# Recognition of a YlxP-like protein by a nanobody

A histidine on a β-strand of the YlxP-like protein from Bacillota offers a binder both a ring to pack against and a backbone to pair with. The nanobody examined here covers this residue, its strand and a neighbouring acidic helix. All structures and effects on binding described below are computed, and none has been measured.

Target sequence: MIVLGMKVSFLIYHSYSLKDKRSVIKSIIKKTQNKFNVSISEVEAYDTINQGVLGIAVVSNNRIVCQQTLDQVIQEIEDNGEVEIHSIEREEL

Starting nanobody: QLQLVESGGGLVQAGGSMRLSCAASRNLSNGLMGWHRQAPGKQRELVAKIVEYYIRYADSVKGRFTISRDNTKNTVYLQMNSLKVEDTAVYYCAATIAAEFKTYWGQGTQVTVSS

In silico complex, binder last:
Amino acid sequence: MIVLGMKVSFLIYHSYSLKDKRSVIKSIIKKTQNKFNVSISEVEAYDTINQGVLGIAVVSNNRIVCQQTLDQVIQEIEDNGEVEIHSIEREEL
Amino acid sequence: QLQLVESGGGLVQAGGSMRLSCAASRNLSNGLMGWHRQAPGKQRELVAKIVEYYIRYADSVKGRFTISRDNTKNTVYLQMNSLKVEDTAVYYCAATIAAEFKTYWGQGTQVTVSS
């Protein structure tokens, strides 16, 4: 059993309230869950209006499949156009 | 708290090549680093960025410029090939400390492409 985790930190370009941020975060989470078989949640920076930190986890019997899934999640977040990724941290769990 | 030092700029003929370097004062291997440029009378624009191993380029430089990072030296590079006169600008190194959500800038290096 392989479980890989990833934490992605980003700036939200056009967020002027916690309500704006929540809308962007919910959209990213929903799109990611619809496309990929991963667990995803906001894990840090709750009290900021223009910053987000998402934790993502994937399970498989194949480490390469886990890595490829996480790479695709990164690409989808970046292609969203509403955020700028500032860091990516990965860990085998 | 973070210092960025650019090097490698100068004068080059159109069609030529040049490599820019940017050394960071601390390890940012997981963080955003990149290059922006500003031509006279224009706004600063993204040229290339790297986060971990994810890379993005401006459309105007795709296929001609390559960004890379040497984490053992805390250095990011911009290899510029097939240079055009419109690439003439001041090139700025940028880096972000994720915990601060703050972008740090170098002093800039002039790149001049003559025809």

Numbering runs sequentially along each chain, without an antibody scheme. At the start, N30 and L32 of the binder's CDR1 loop form backbone hydrogen bonds with target I88 and H86, respectively. In CDR2, V51 lies on the strand and Y54 on the helix, while K49, E52 and R56 form salt bridges with target E78, R90 and D79. CDR3 places T96 against target H86 and F101 against S9, F10 and Q51.

Each design is compared with its parent, the best design so far. Substitutions always refer to the binder.

## The helix and the rim of the site

Y53T+Y54L improves predicted binding, and this design becomes the parent. Y53 has no stable target partner, and T53 only brushes target D71, I74 and R90. L54 keeps the tyrosine's contact with target E78 but gives up I74, while binder N30 gains a hydrogen bond to target E89. Smaller side chains may fit more easily beside the helix, although neither substitution can be credited alone.

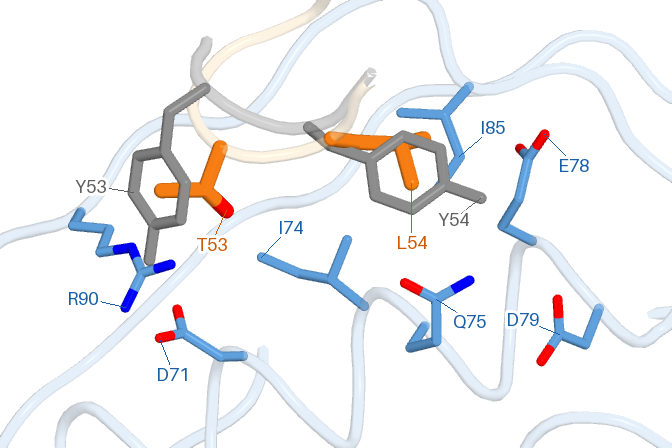
Y53T+Y54L beside target D71, I74, E78 and R90, with old side chains in gray, new ones in orange and target residues in blue. Dashes in these pictures mark polar contacts in a single prediction; the text counts only contacts that most of the models share.

F101L, in CDR3, is also expected to enhance affinity and is carried forward. The parent's phenylalanine rests against target F10 and Q51, whereas leucine retains only Q51. Binder A98 gains a backbone hydrogen bond to Q51, suggesting that removing the ring lets the loop settle more favorably.

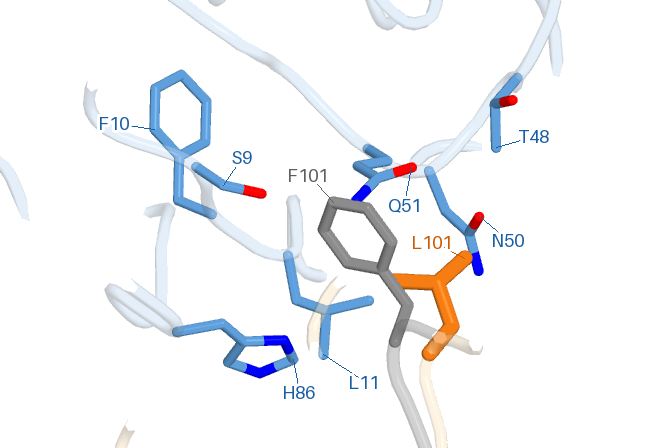
F101L near target F10, N50 and Q51.

The predicted effect of E52D is positive, so it joins the parent. Both acids touch target I88 and form a salt bridge with R90. Aspartate lies near the like charge of target D71, but binder T53 now packs against that residue. The shorter side chain may permit a closer fit that outweighs the repulsion.

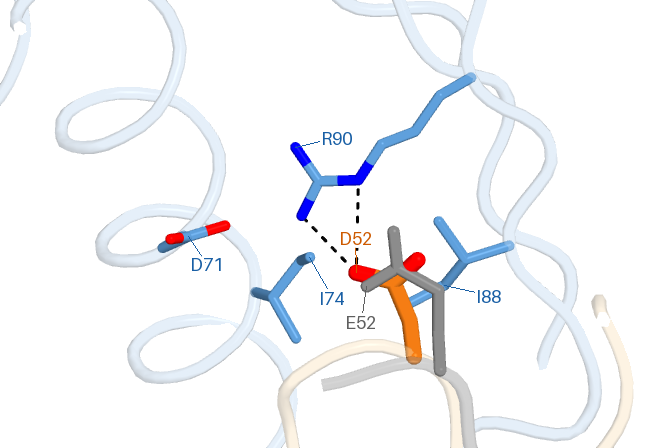
E52D among target D71, I88 and R90.

L54N ranks far worse and is not kept. Like leucine, asparagine contacts target E78, and it adds I74 and a hydrogen bond to Q75. These gains do not explain the result. One possibility is that the amide pays more to shed water than its new bond returns.

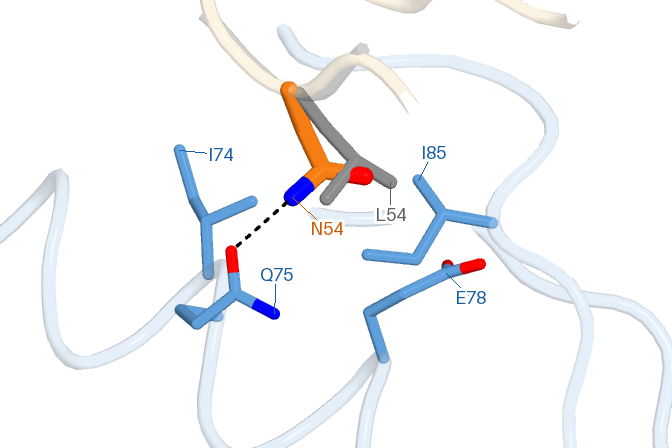
L54N facing target I74, Q75 and E78.

## Around the histidine

T53H+A98Y gives a much poorer predicted binder. In CDR2, histidine loses the threonine's hydrogen bond and packing with target D71. In CDR3, tyrosine keeps the alanine's contact with target H86 and spreads over S9, Q51 and V53, but the backbone hydrogen bond to Q51 disappears. Either loss could be responsible, and the parent stands.

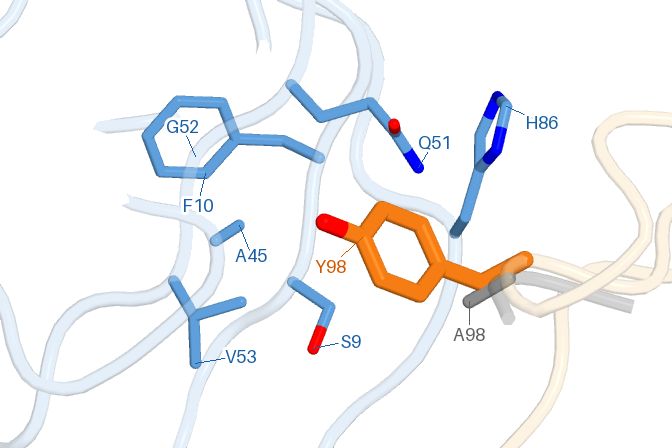
A98Y beside target S9, Q51, V53 and H86.

With A98P, predicted binding is reduced. Proline touches target S87 instead of H86 and makes no backbone hydrogen bond to Q51. Its ring restricts the main chain and removes the amide hydrogen, either of which could disturb the arrangement that alanine allows.

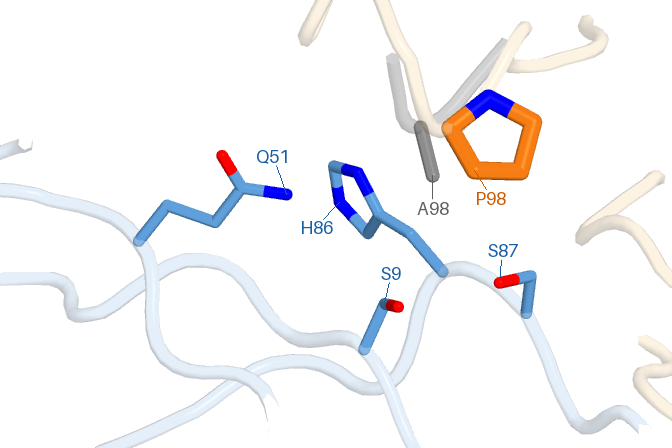
A98P near target Q51, H86 and S87.

A98L is expected to reduce affinity sharply, so alanine stays. Leucine reaches target S9, F10, L11 and Q51 as well as H86. However, the backbone bond to Q51 is again missing, and binder L101 no longer rests on Q51. Extra bulk here seems to buy contact area at the expense of the loop's placement.

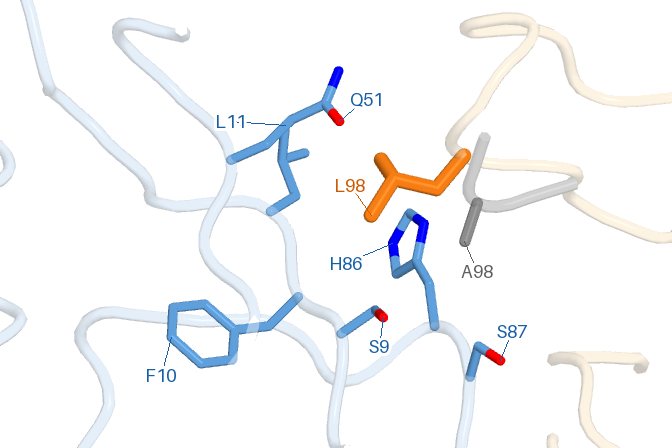
A98L among target S9, F10, L11, Q51 and H86.

In CDR1, L32T has a strongly negative predicted effect. Threonine preserves the backbone pairing and packing with target H86 and adds a hydrogen bond to its main chain. It lacks the leucine's contact with target E84, however, and binder A98 loses its hold on Q51 and H86. The reach of leucine may therefore help to seat CDR3 too.

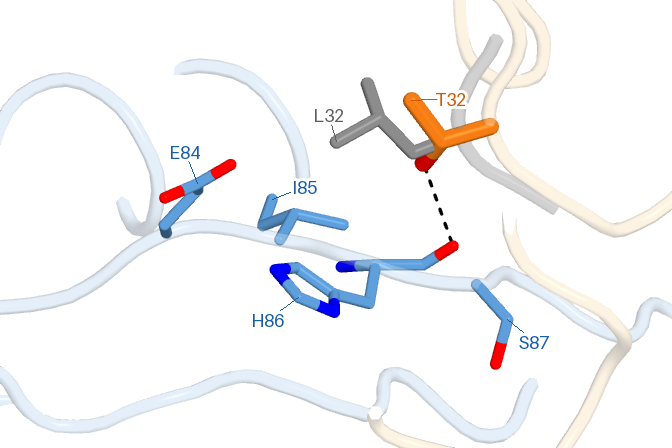
L32T against the target strand from E84 to S87.

The R56Y+A98I design ranks far worse than the parent. It yields no reliable model of the complex, so its new contacts are unknown. In the parent, R56 hydrogen-bonds to target Q75 and forms a salt bridge with D79, a charge pairing that tyrosine cannot supply. Isoleucine adds branched bulk where alanine meets target Q51 and H86. The effects cannot be separated.

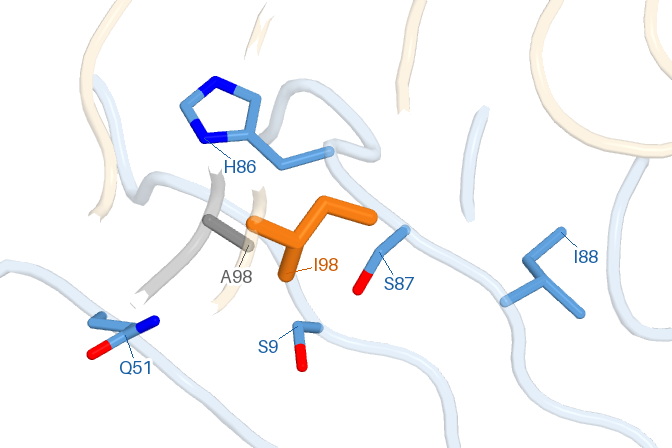
A98I laid onto the parent's pose, near target S9, Q51 and H86.

Predicted binding is greatly reduced by L32Q, and leucine is retained. Glutamine keeps the contacts with target H86 and replaces packing against E84 with a hydrogen bond. Meanwhile, binder K49 loses its salt bridge to E84, and A98 leaves H86. Together with L32T, this suggests that the position needs a nonpolar surface more than another polar bond.

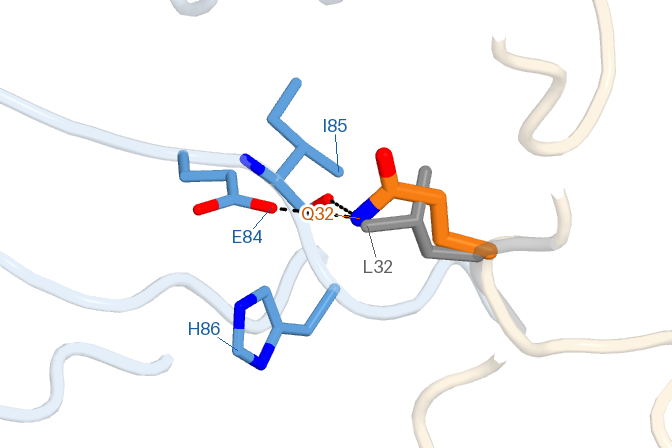
L32Q beside target E84, I85 and H86.

## The acidic patch, the strand and the adjoining loop

K49W+L54W makes a far poorer predicted binder and is set aside. The lysine's salt bridges to target E78 and E84 vanish, as does the leucine's contact with E78. The nanobody adopts a different pose, with W49 on target V59 and W54 against N34 to N37, hydrogen-bonded to the backbone of Q33 and F36. Lost charge, added bulk or both may disfavor the original site.

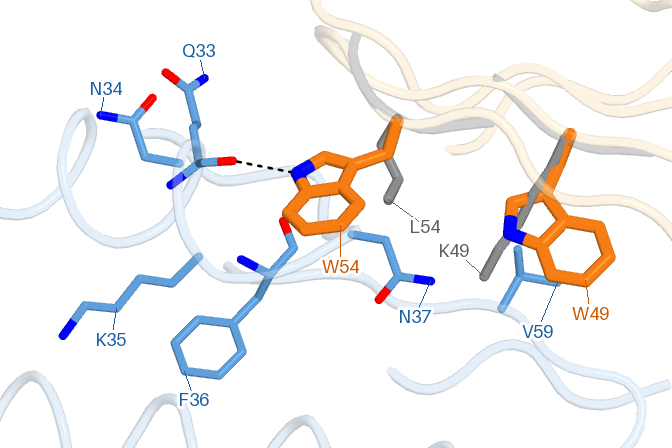
K49W+L54W with the parent laid onto the new pose, near target Q33 to N37 and V59.

N30S leaves predicted binding essentially unchanged, and the parent keeps asparagine. Serine gives up the hydrogen bond and packing with target E89 but maintains the backbone pairing with I88. The main chain appears to do most of the work at this position.

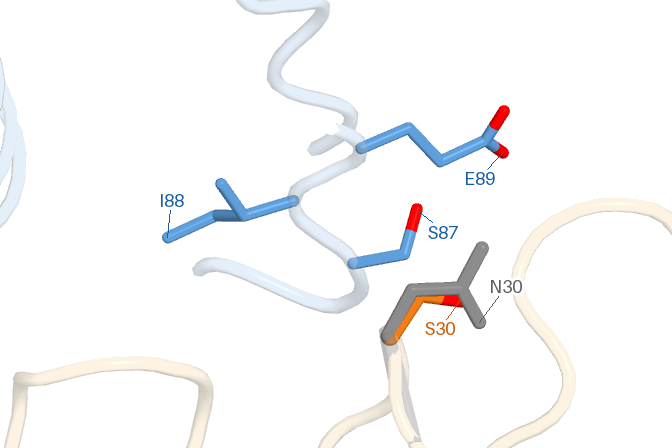
N30S alongside target S87, I88 and E89.

G31Q+L101Q ranks better and becomes the new parent. Like the glycine before it, Q31 only grazes target H86 and S87. Q101 preserves the packing against target Q51 and adds a hydrogen bond to N50, in the adjoining loop. An amide plausibly suits this polar rim, though replacing a flexible glycine in CDR1 may also contribute.

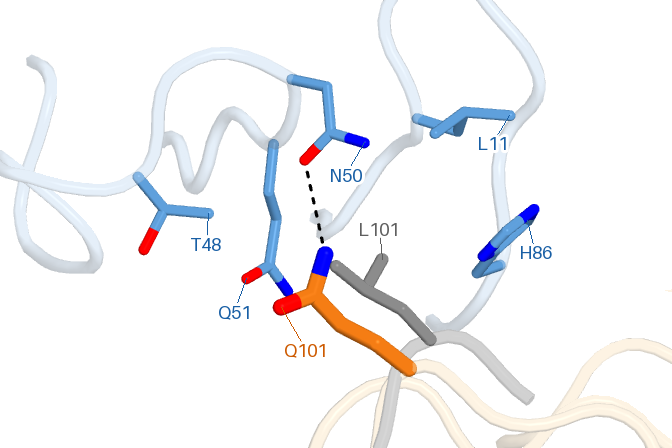
L101Q near target T48, N50 and Q51.

## Between helix and strand

T53K+T96G is expected to reduce affinity greatly. Lysine exchanges the threonine's packing on target D71 for a salt bridge, but also approaches the positive charge of target R90. Glycine gives up most of the contact that T96 makes with target H86. Elsewhere, binder R56 trades target Q75 for E78, and A98 replaces Q101 in packing on Q51. Repulsion, a less covered histidine or both could underlie the decline.

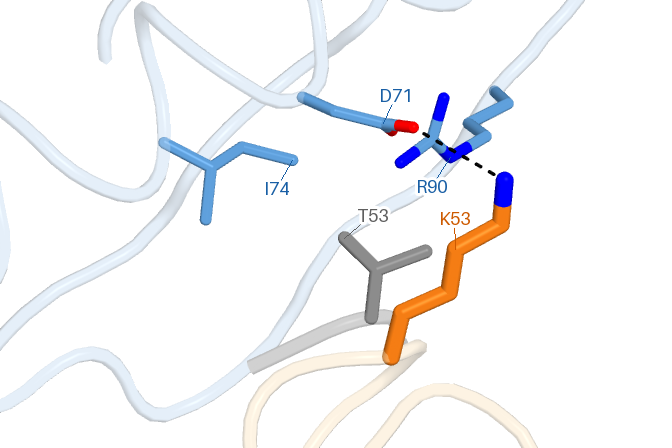
T53K with target D71, I74 and R90.

For V51N+A98T, the predicted effect is strongly negative. Valine's packing across target I85, S87 and I88 gives way to a hydrogen bond from asparagine to the H86 backbone. T98 still touches H86 but lacks the backbone bond to Q51. The pose shifts, and although binder L46 and K49 find new contacts, N30 and L32 lose their backbone pairing with the strand. That loss is a likely cause, but it cannot be assigned to either substitution.

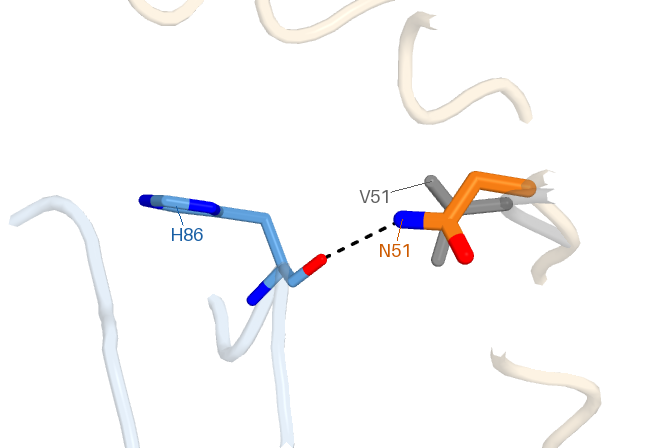
V51N beside target H86, with the parent laid onto the new pose.

L54P ranks far worse, leaving the parent in place. Leucine spans target E78 on the helix and I85 on the strand, whereas proline makes no lasting contact. Binder V51 also loses I85, and a new salt bridge from R56 to target E78 apparently fails to compensate. Proline probably both lacks the reach and distorts CDR2.

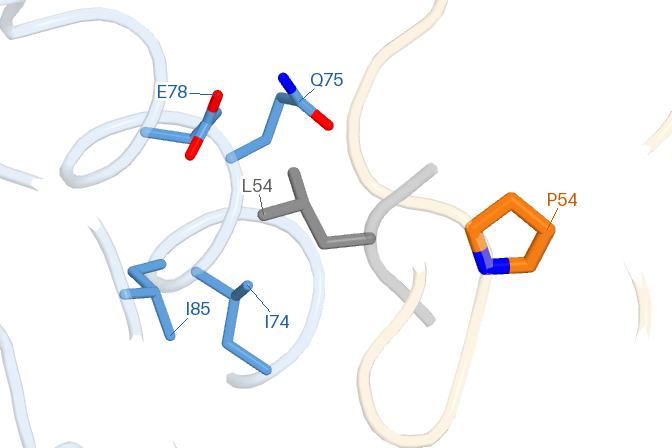
L54P near target I74, E78 and I85.

## The interface as a whole

The best design overall carries G31Q+E52D+Y53T+Y54L+F101Q relative to the start. It is a far better predicted binder than the starting nanobody, and its interface is modelled with confidence.

Final nanobody: QLQLVESGGGLVQAGGSMRLSCAASRNLSNQLMGWHRQAPGKQRELVAKIVDTLIRYADSVKGRFTISRDNTKNTVYLQMNSLKVEDTAVYYCAATIAAEQKTYWGQGTQVTVSS

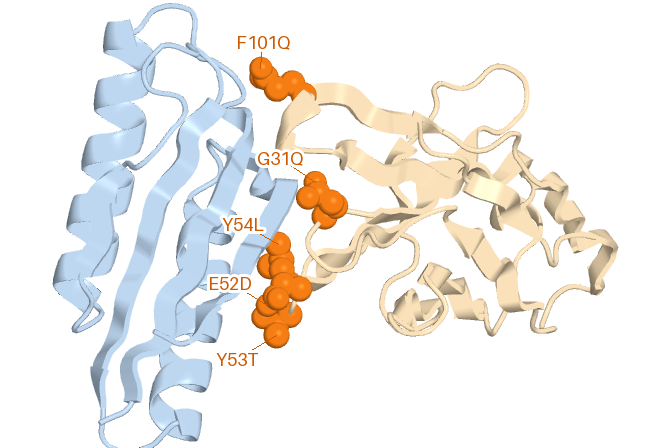
The final complex, with the target in pale blue, the binder in pale orange and side chains that differ from the start as orange spheres.

The predictions favor a binder that pairs its backbone with target I88 and H86 through positions 30 and 32. Position 30 accepts asparagine or serine, whereas 32 prefers leucine to the polar residues tested. Leucine is also favored at 54, where it joins V51 in a compact nonpolar patch between helix and strand.

Around this core, the favored design matches the target's charges: K49 with E78 and E84, R56 with D79, and a short acid at 52 with R90. Threonines at 53 and 96 rest on target D71 and H86, and glutamine at 101 meets N50 and Q51. Support for K49, V51, T53, R56, T96 and Q101 comes only from combined substitutions and is less certain.

At 98, the predictions favor alanine, which touches target H86 while keeping its backbone bond to Q51. They argue against bulk at 98, proline at 54 or 98, and polar replacements for the core leucines, even when these add contacts or hydrogen bonds.